The target is a phosphopantetheine attachment protein from Paenibacillus, or possibly one domain of it. The site was a helix and its neighbouring loops, where exposed hydrophobic side chains lie among several acidic ones.

Target sequence: MKTVTVEQRMIRLLSSEGCGVLPQSEIGRDSKLFDLGFDSLRYMELIVLLEEELGIEVPDGMLEIDSNTTVSELVRVVSRREP

Starting minibinder, 94 residues: SRPKRLAARTKVLIRGILSEVDVAEEPRAKMYTVLRIADEVLDKRPEDVTRGDLERVYDHFSDLVDSYKAHMPNEEIAFDTMTRLLNMVRDERN

Predicted starting complex, target first:
């Protein structure tokens, strides 16, 4: 039975199954959050969900959305903080 | 620290809501109050932050959430996010 990777969890949370607006099939590693329809409010929801589900603390420098932030960048940050 | 963690997230969330949502006057005024309190906590040196700072941010944020619910019944995403943040801190206080 395959375990769900951090990347797979991230894509689900970014999708309409989570706090985003697009289906998972339209979300790639290089997608920018702004291109996925994220604004400051949806991004904070994502942060709260990530911290709740993964038991991590997102650094304060990443609490505000950046127009160039990509899915793969978020995965790297979250992966470094997983216990 | 937990007080700074709550203050930082609360500040970013409120700024996000104010930028995206036309908030009714009463919860909006409470939002500015919470922002001021969050800034006071965030401006403290880490060694000066107390449990009382956590309780102060939590109590004002909780009051805001109640006001928001009463005045903004159709803004489910913002309300859900505020509620999740509030519950996360409450669980950690137990």
């Amino acid at each position: 039975m395959k375990t769900v990777t951090v990347e797979q969890r991230m894509i689900r949370l970014l999708s309409s199954e989570g706090c985003g607006v697009l289906p998972q099939s339209e979300i790639g590693r290089d997608s920018k959050l702004f291109d996925l329809g994220f604004d400051s409010l949806r991004y904070m929801e994502l942060i709260v969900l990530l911290e709740e589900e993964l038991g991590i603390e997102v650094p304060d420098g990443m609490l505000e959305i950046d127009s160039n932030t990509t899915v793969s960048e978020l995965v790297r940050v979250v992966s470094r903080r997983e216990p | 620290s937990r007080p700074k963690r709550l203050a930082a997230r609360t500040k970013v969330l409120i700024r996000g809501i104010l930028s995206e949502v036309d908030v009714a006057e009463e919860p909006r005024a409470k939002m500015y109050t919470v922002l001021r309190i969050a800034d006071e906590v965030l401006d403290k040196r880490p060694e000066d932050v107390t449990r009382g700072d956590l309780e102060r941010v939590y109590d004002h944020f909780s009051d805001l959430v109640d006001s928001y619910k009463a005045h903004m019944p159709n803004e489910e995403i913002a309300f859900d996010t505020m509620t999740r943040l509030l519950n996360m801190v409450r669980d950690e206080r137990n």

All the structures and binding outcomes described here came from computation, and none was measured.

The binder met the target with helices 1 and 4. They covered the target's hydrophobic Leu41, Met44, Val48, Leu49 and Leu63 and reached acidic residues including Asp39, Glu51, Glu52, Glu57, Asp60 and Glu64. Each trial was made on, and compared with, the best design so far, called the template.

## Trial 1: L13Y

L13Y reduced predicted binding. In the template, Leu13 on binder helix 1 rested against the target's Met44, a natural pairing of two nonpolar side chains. The tyrosine variant could not be placed confidently on the target, so its contacts are unknown. A larger, rigid ring ending in a hydroxyl may have fitted poorly in the space that leucine occupied.

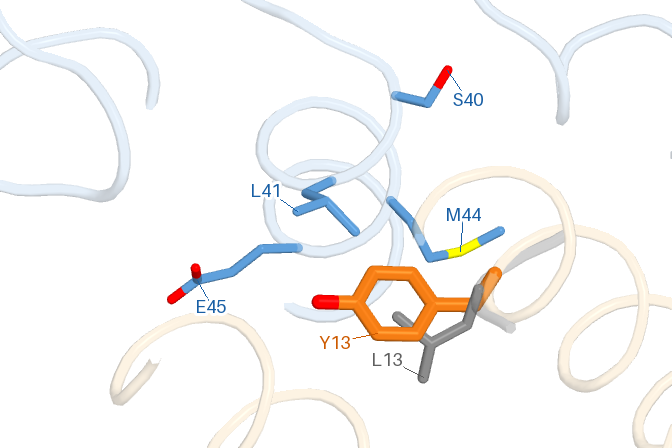
L13Y near target Ser40, Leu41, Met44 and Glu45, with the old side chain in gray, the new one in orange and target residues in blue. These views use one predicted model apiece and draw its polar contacts as dashes; the discussion ignores those that don't recur across predictions.

## Trial 2: R5V

The calculation disfavored R5V. Arg5, early in binder helix 1, had formed a salt bridge with the target's Glu51 and lain against its Glu57. With valine there was no reliable model of the complex. Valine offers no polar group to these carboxylates, and its branching close to the backbone suits helices poorly. Either could have mattered, so the result did not show that arginine itself was required.

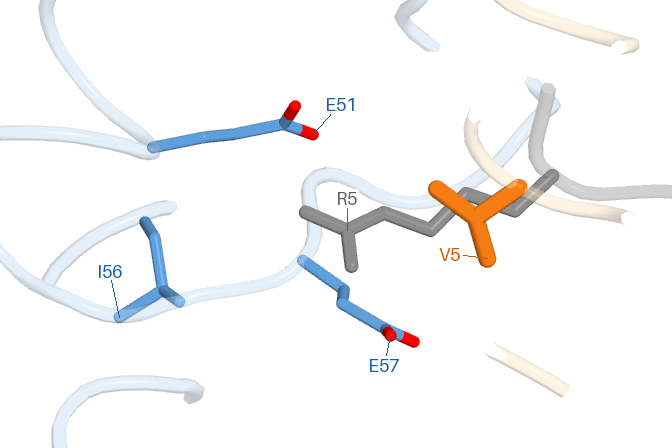
R5V with target Glu51, Ile56 and Glu57.

## Trial 3: R84Y

R84Y ranked worse than the template. Arg84 on binder helix 4 did two jobs, touching the target's Val48 and Leu49 while forming a salt bridge with Glu52. Arginine suits such a boundary because it carries its charge at the end of a hydrocarbon stem. The variant's binding mode was uncertain, but tyrosine could not have supplied that charge, which plausibly contributed to the loss.

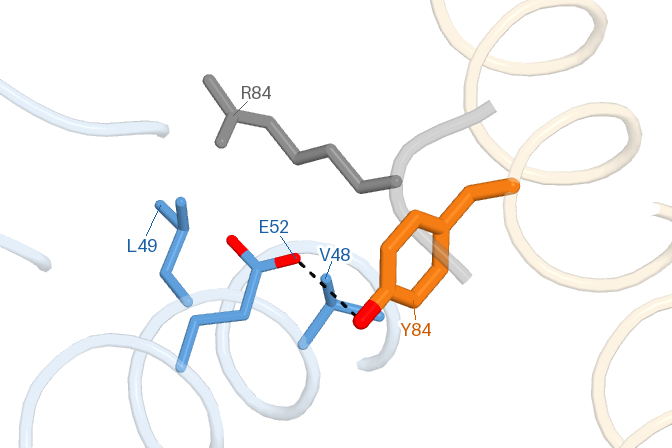
R84Y beside target Val48, Leu49 and Glu52.

## Trial 4: R84Y and L85Y

Combining R84Y with L85Y also reduced predicted binding. Besides removing the bridge from binder Arg84 to target Glu52, this replaced the adjacent Leu85, which had only grazed the target's Val48. No dependable arrangement emerged for the pair of tyrosines. Since R84Y was already disfavored alone, the comparison showed only that the second edit did not rescue the first.

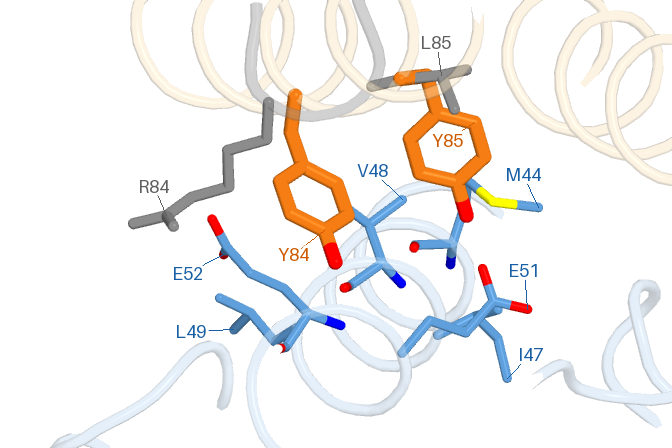
R84Y and L85Y laid onto the template's pose, with target Met44, Val48, Leu49 and Glu52 among the residues drawn.

## Trial 5: R84N

R84N was disfavored by the calculation. Asparagine kept binder position 84 polar, but it is short and neutral, and the complex could not be modelled with confidence. It probably could neither cover the target's Val48 and Leu49 as arginine had nor reach Glu52. Polarity alone did not appear to be enough here.

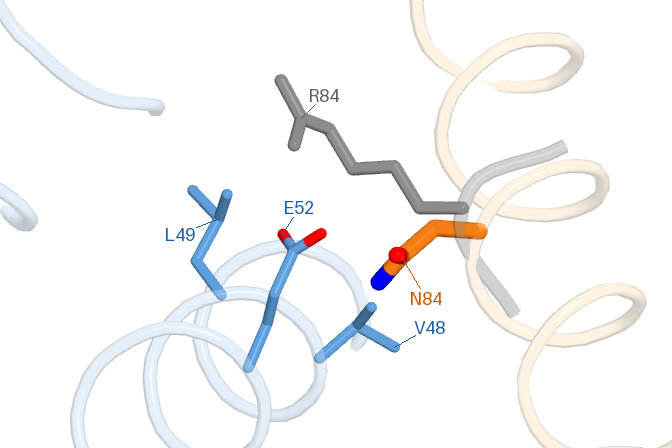
R84N superimposed on the template's pose near target Val48, Leu49 and Glu52.

## Trial 6: I77E and T81R

Together, I77E and T81R ranked worse. On binder helix 4, Ile77 had made glancing contact with the target's Leu41, Arg42 and Glu45, while Thr81 sat against Met44 and Glu45.

On paper the new charges looked complementary, with glutamate near target Arg42 and arginine near Glu45, but no trustworthy structure supported those pairings. The arginine may have been too bulky, or the glutamate may have been repelled by Glu45. Neither edit was tried alone, so their effects could not be separated.

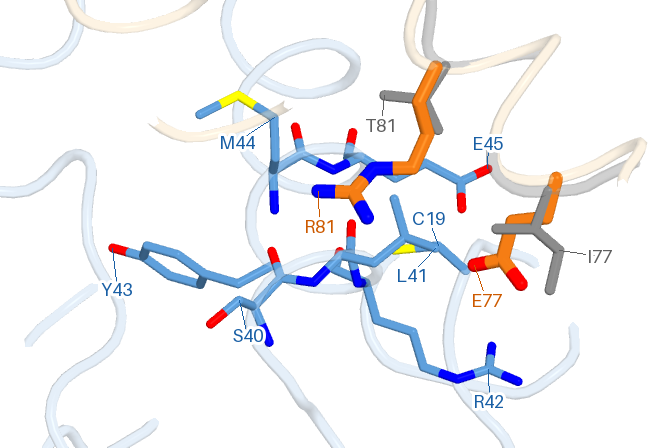
I77E and T81R laid onto the template's pose, with target residues including Leu41, Arg42, Met44 and Glu45.

## Trial 7: R84V

Predicted binding was reduced with R84V. Valine might have seemed a match for the target's Val48 and Leu49, but it has little reach and cannot pair with Glu52, and the variant's placement was unresolved. Aromatic, small polar and small hydrophobic replacements had now all lost to the binder's Arg84, suggesting that its combination of length and positive charge mattered.

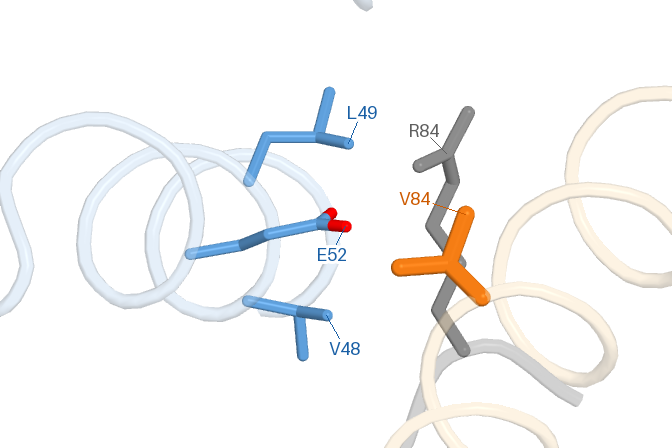
R84V alongside target Val48, Leu49 and Glu52.

## Trial 8: L85F

L85F ranked worse. Leu85 on binder helix 4 only brushed the target's Val48, so a larger hydrophobic residue might have extended the contact. Instead, the prediction gave no convincing complex. Such a marginal original contact does not explain the result, although the ring may have crowded the interface or disturbed the binder's own packing.

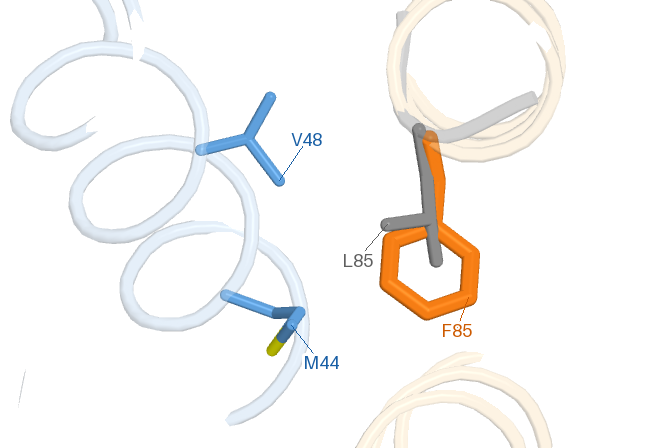
L85F with target Met44 and Val48.

## Trial 9: R9P

The calculation disfavored R9P. Arg9 on binder helix 1 had bridged to both Glu51 and Asp60 of the target, hydrogen bonded to the backbone of Val58 and leaned on Leu63. Proline can make neither those salt bridges nor that hydrogen bond, and it lacks the backbone NH that a helix relies on. The variant had no well-defined binding mode, and lost contacts and a distorted helix were both plausible causes. The starting design remained the template.

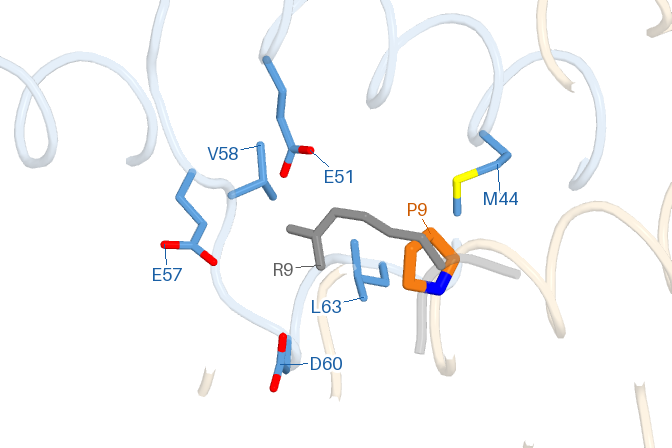
R9P among target Met44, Glu51, Glu57, Val58, Asp60 and Leu63.

## Trial 10: R5S

R5S improved predicted binding and was carried forward. The binder gave up the salt bridge from Arg5 to target Glu51, and Ser5 instead hydrogen bonded to target Glu57. Farther along helix 1, binder Glu20 gained contact with the target's Leu41.

The bridge from position 5 was therefore dispensable in the model, perhaps because binder Arg9 also engaged Glu51. The contrast with valine suggested that a side chain able to donate a hydrogen bond suited this acidic loop better than a branched nonpolar one.

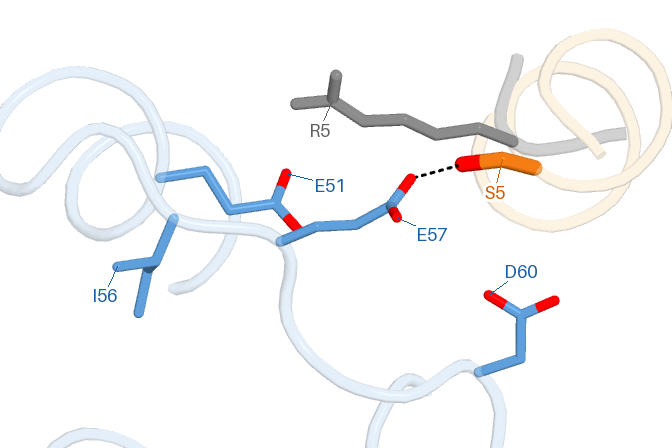
R5S near target Glu51, Ile56, Glu57 and Asp60.

## Trial 11: L13T

L13T ranked far worse than the new template. Binder Leu13 had lain against the target's Met44, whereas the threonine variant could not be positioned reliably. Threonine is shorter, more polar and less comfortable in a helix, so it probably left the methionine poorly covered. Taken with the tyrosine result, this pointed to a narrow preference for size and hydrophobicity.

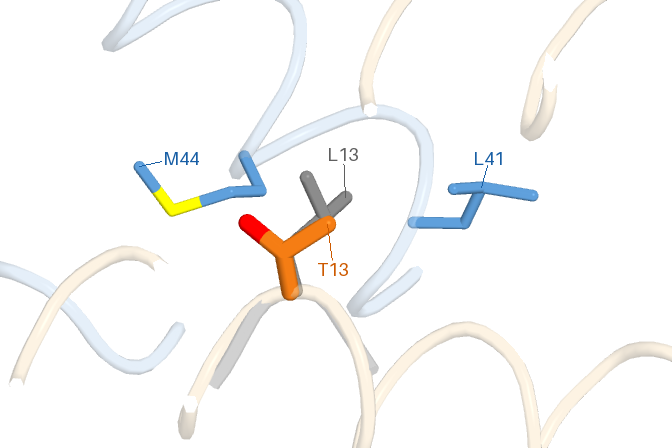
L13T beside target Leu41 and Met44.

## Trial 12: L13F and R15Y

With L13F and R15Y, predicted binding was greatly reduced. In the template, Leu13 contacted the target's Met44, while Arg15, also on helix 1, only just reached target Glu64. The modelled complex was too uncertain to assign contacts to either ring. A poor fit of phenylalanine would agree with the other edits at position 13, but removing a positive charge near Glu64 could also have contributed.

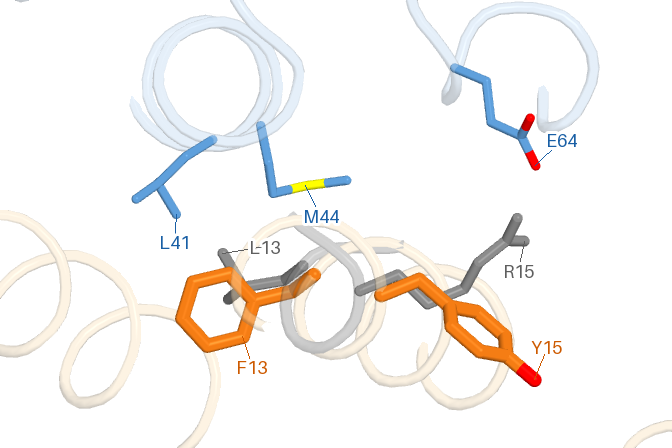
L13F and R15Y with target Leu41, Met44 and Glu64.

## Trial 13: M88R

M88R was strongly favored by the calculation and joined the template. Met88 on binder helix 4 had rested against the target's Glu51 without offering anything to its charge. Arg88 formed a salt bridge with it, the likeliest source of the gain. The glutamate once paired with binder Arg5 now had a partner from the other helix.

Other contacts shifted too. Binder Arg2 gained a salt bridge to target Glu57, Ser5 moved its hydrogen bond from Glu57 to target Asp60, and binder Ile77 lost contact with target Leu41. Some of the benefit may have come from this wider adjustment.

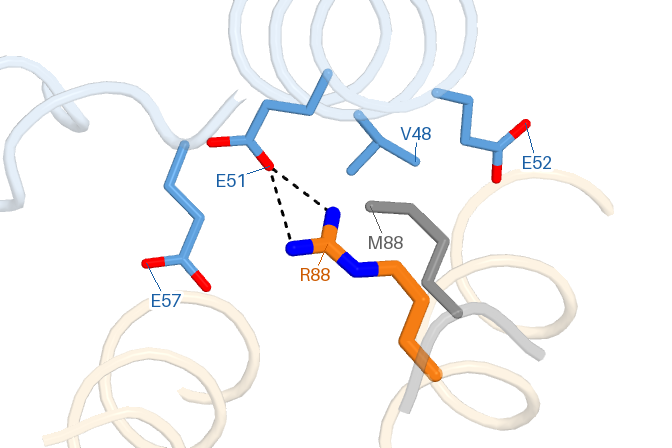
M88R near target Val48, Glu51, Glu52 and Glu57.

## Trial 14: G16A and E20R

G16A and E20R together ranked better, and both were kept. On binder helix 1, Gly16 had scarcely reached the target's Ser40 and Leu41, whereas alanine's methyl group settled against both. Alanine also tends to stabilize a helix relative to glycine. One turn along, Glu20 had held a negative charge close to the target's Asp39. Arg20 replaced that likely repulsion with a salt bridge and preserved the contact with Leu41.

Elsewhere, binder Ile77 gained contact with target Glu45, and binder Ser5 lost its hydrogen bond to target Asp60. Both edits made chemical sense, but neither was isolated, so the credit belongs to the pair.

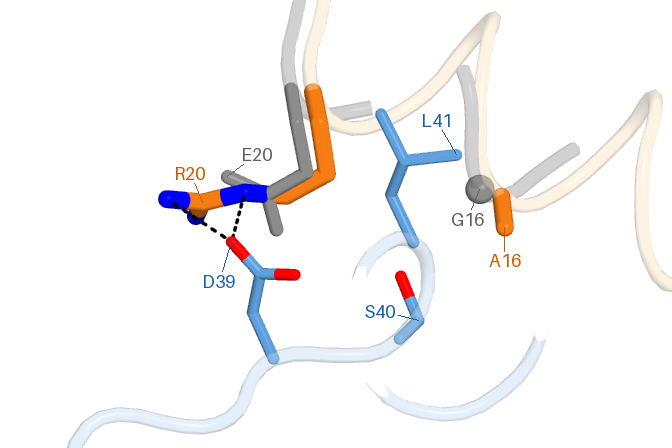
G16A and E20R with target Asp39, Ser40 and Leu41.

## Trial 15: R93L

R93L left predicted binding essentially unchanged. Position 93 lay near the end of binder helix 4, and neither arginine nor leucine made a consistent contact with the target. That probably explains why so large a chemical change mattered so little. The template kept Arg93.

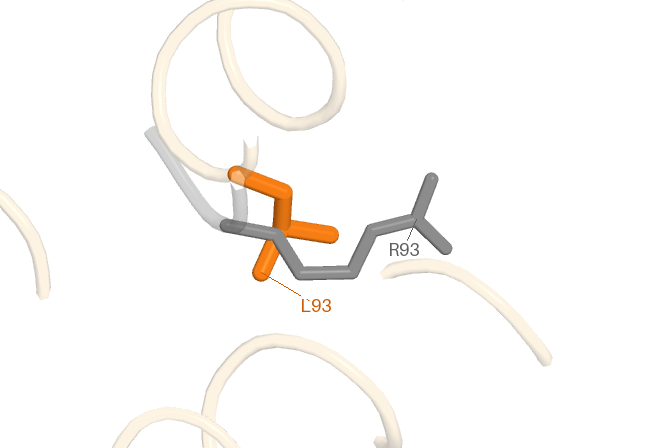
R93L, with no target residue close enough to be drawn.

## Trial 16: S5K

S5K ranked about the same as the template and was not retained. Binder Ser5 was by then hydrogen bonded to the target's Glu57 again. Lys5 lay along Glu57 and formed a salt bridge with target Asp60, while binder Val12 lost contact with target Glu64. The gains and losses may have cancelled, and a salt bridge often adds little when it competes with water and restrains a flexible side chain.

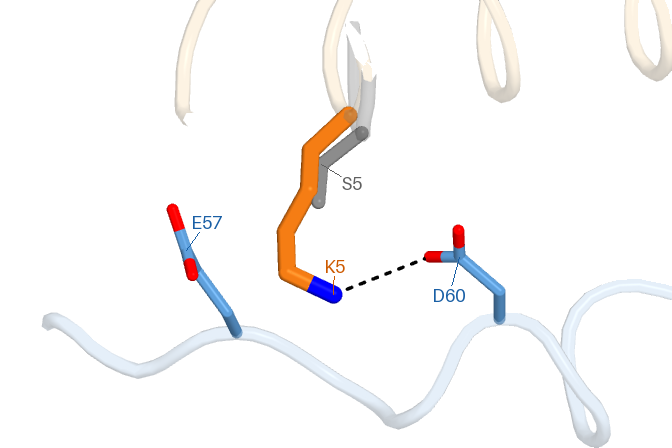
S5K beside target Glu57 and Asp60.

## The final design and what the target wants

The best design overall was the template from trial 14, carrying R5S, G16A, E20R and M88R. It ranked far better than the start, and its interface was predicted with confidence.

Final sequence: SRPKSLAARTKVLIRAILSRVDVAEEPRAKMYTVLRIADEVLDKRPEDVTRGDLERVYDHFSDLVDSYKAHMPNEEIAFDTMTRLLNRVRDERN

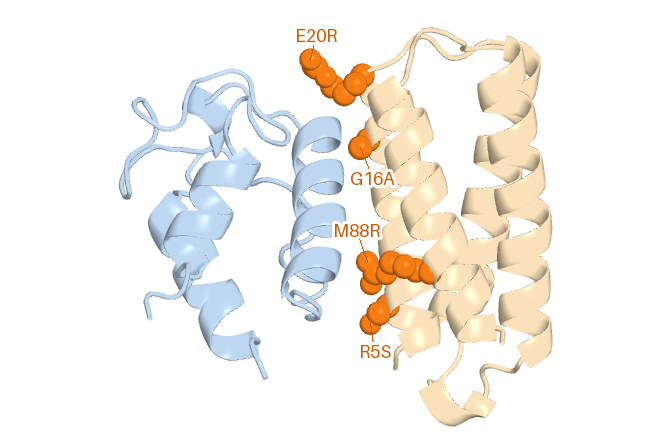
The whole final complex, with the target in pale blue, the binder in pale orange and the side chains that differ from the start as orange spheres.

The predictions favored a close-fitting centre of modest, mostly nonpolar side chains. Binder Val12 and Leu13 covered the target's Met44, Ala16 and Ile77 met its Leu41, and Thr81 lay against its Val48. Leucine was preferred in every comparison involving binder position 13 or 85.

Around that centre, they favored arginines placed to meet the target's acids: Arg9 with Glu51 and Asp60, Arg84 with Glu52, Arg88 with Glu51, and Arg20, tested only alongside Ala16, with Asp39. Binder Arg2 and Arg15 also bridged to target Glu57 and Glu64, and Ser19 hydrogen bonded to target Ser40, though their individual worth was untested. Positive charge was not a universal gain, since at binder position 5 serine outranked arginine and matched lysine.

On these predictions, a binder should avoid aromatic rings at positions 13 and 85, threonine at 13, valine at 5, proline at 9 and neutral replacements for Arg84. It should probably also avoid adding charges at 77 and 81 together, or leaving an acidic side chain facing the target's Asp39.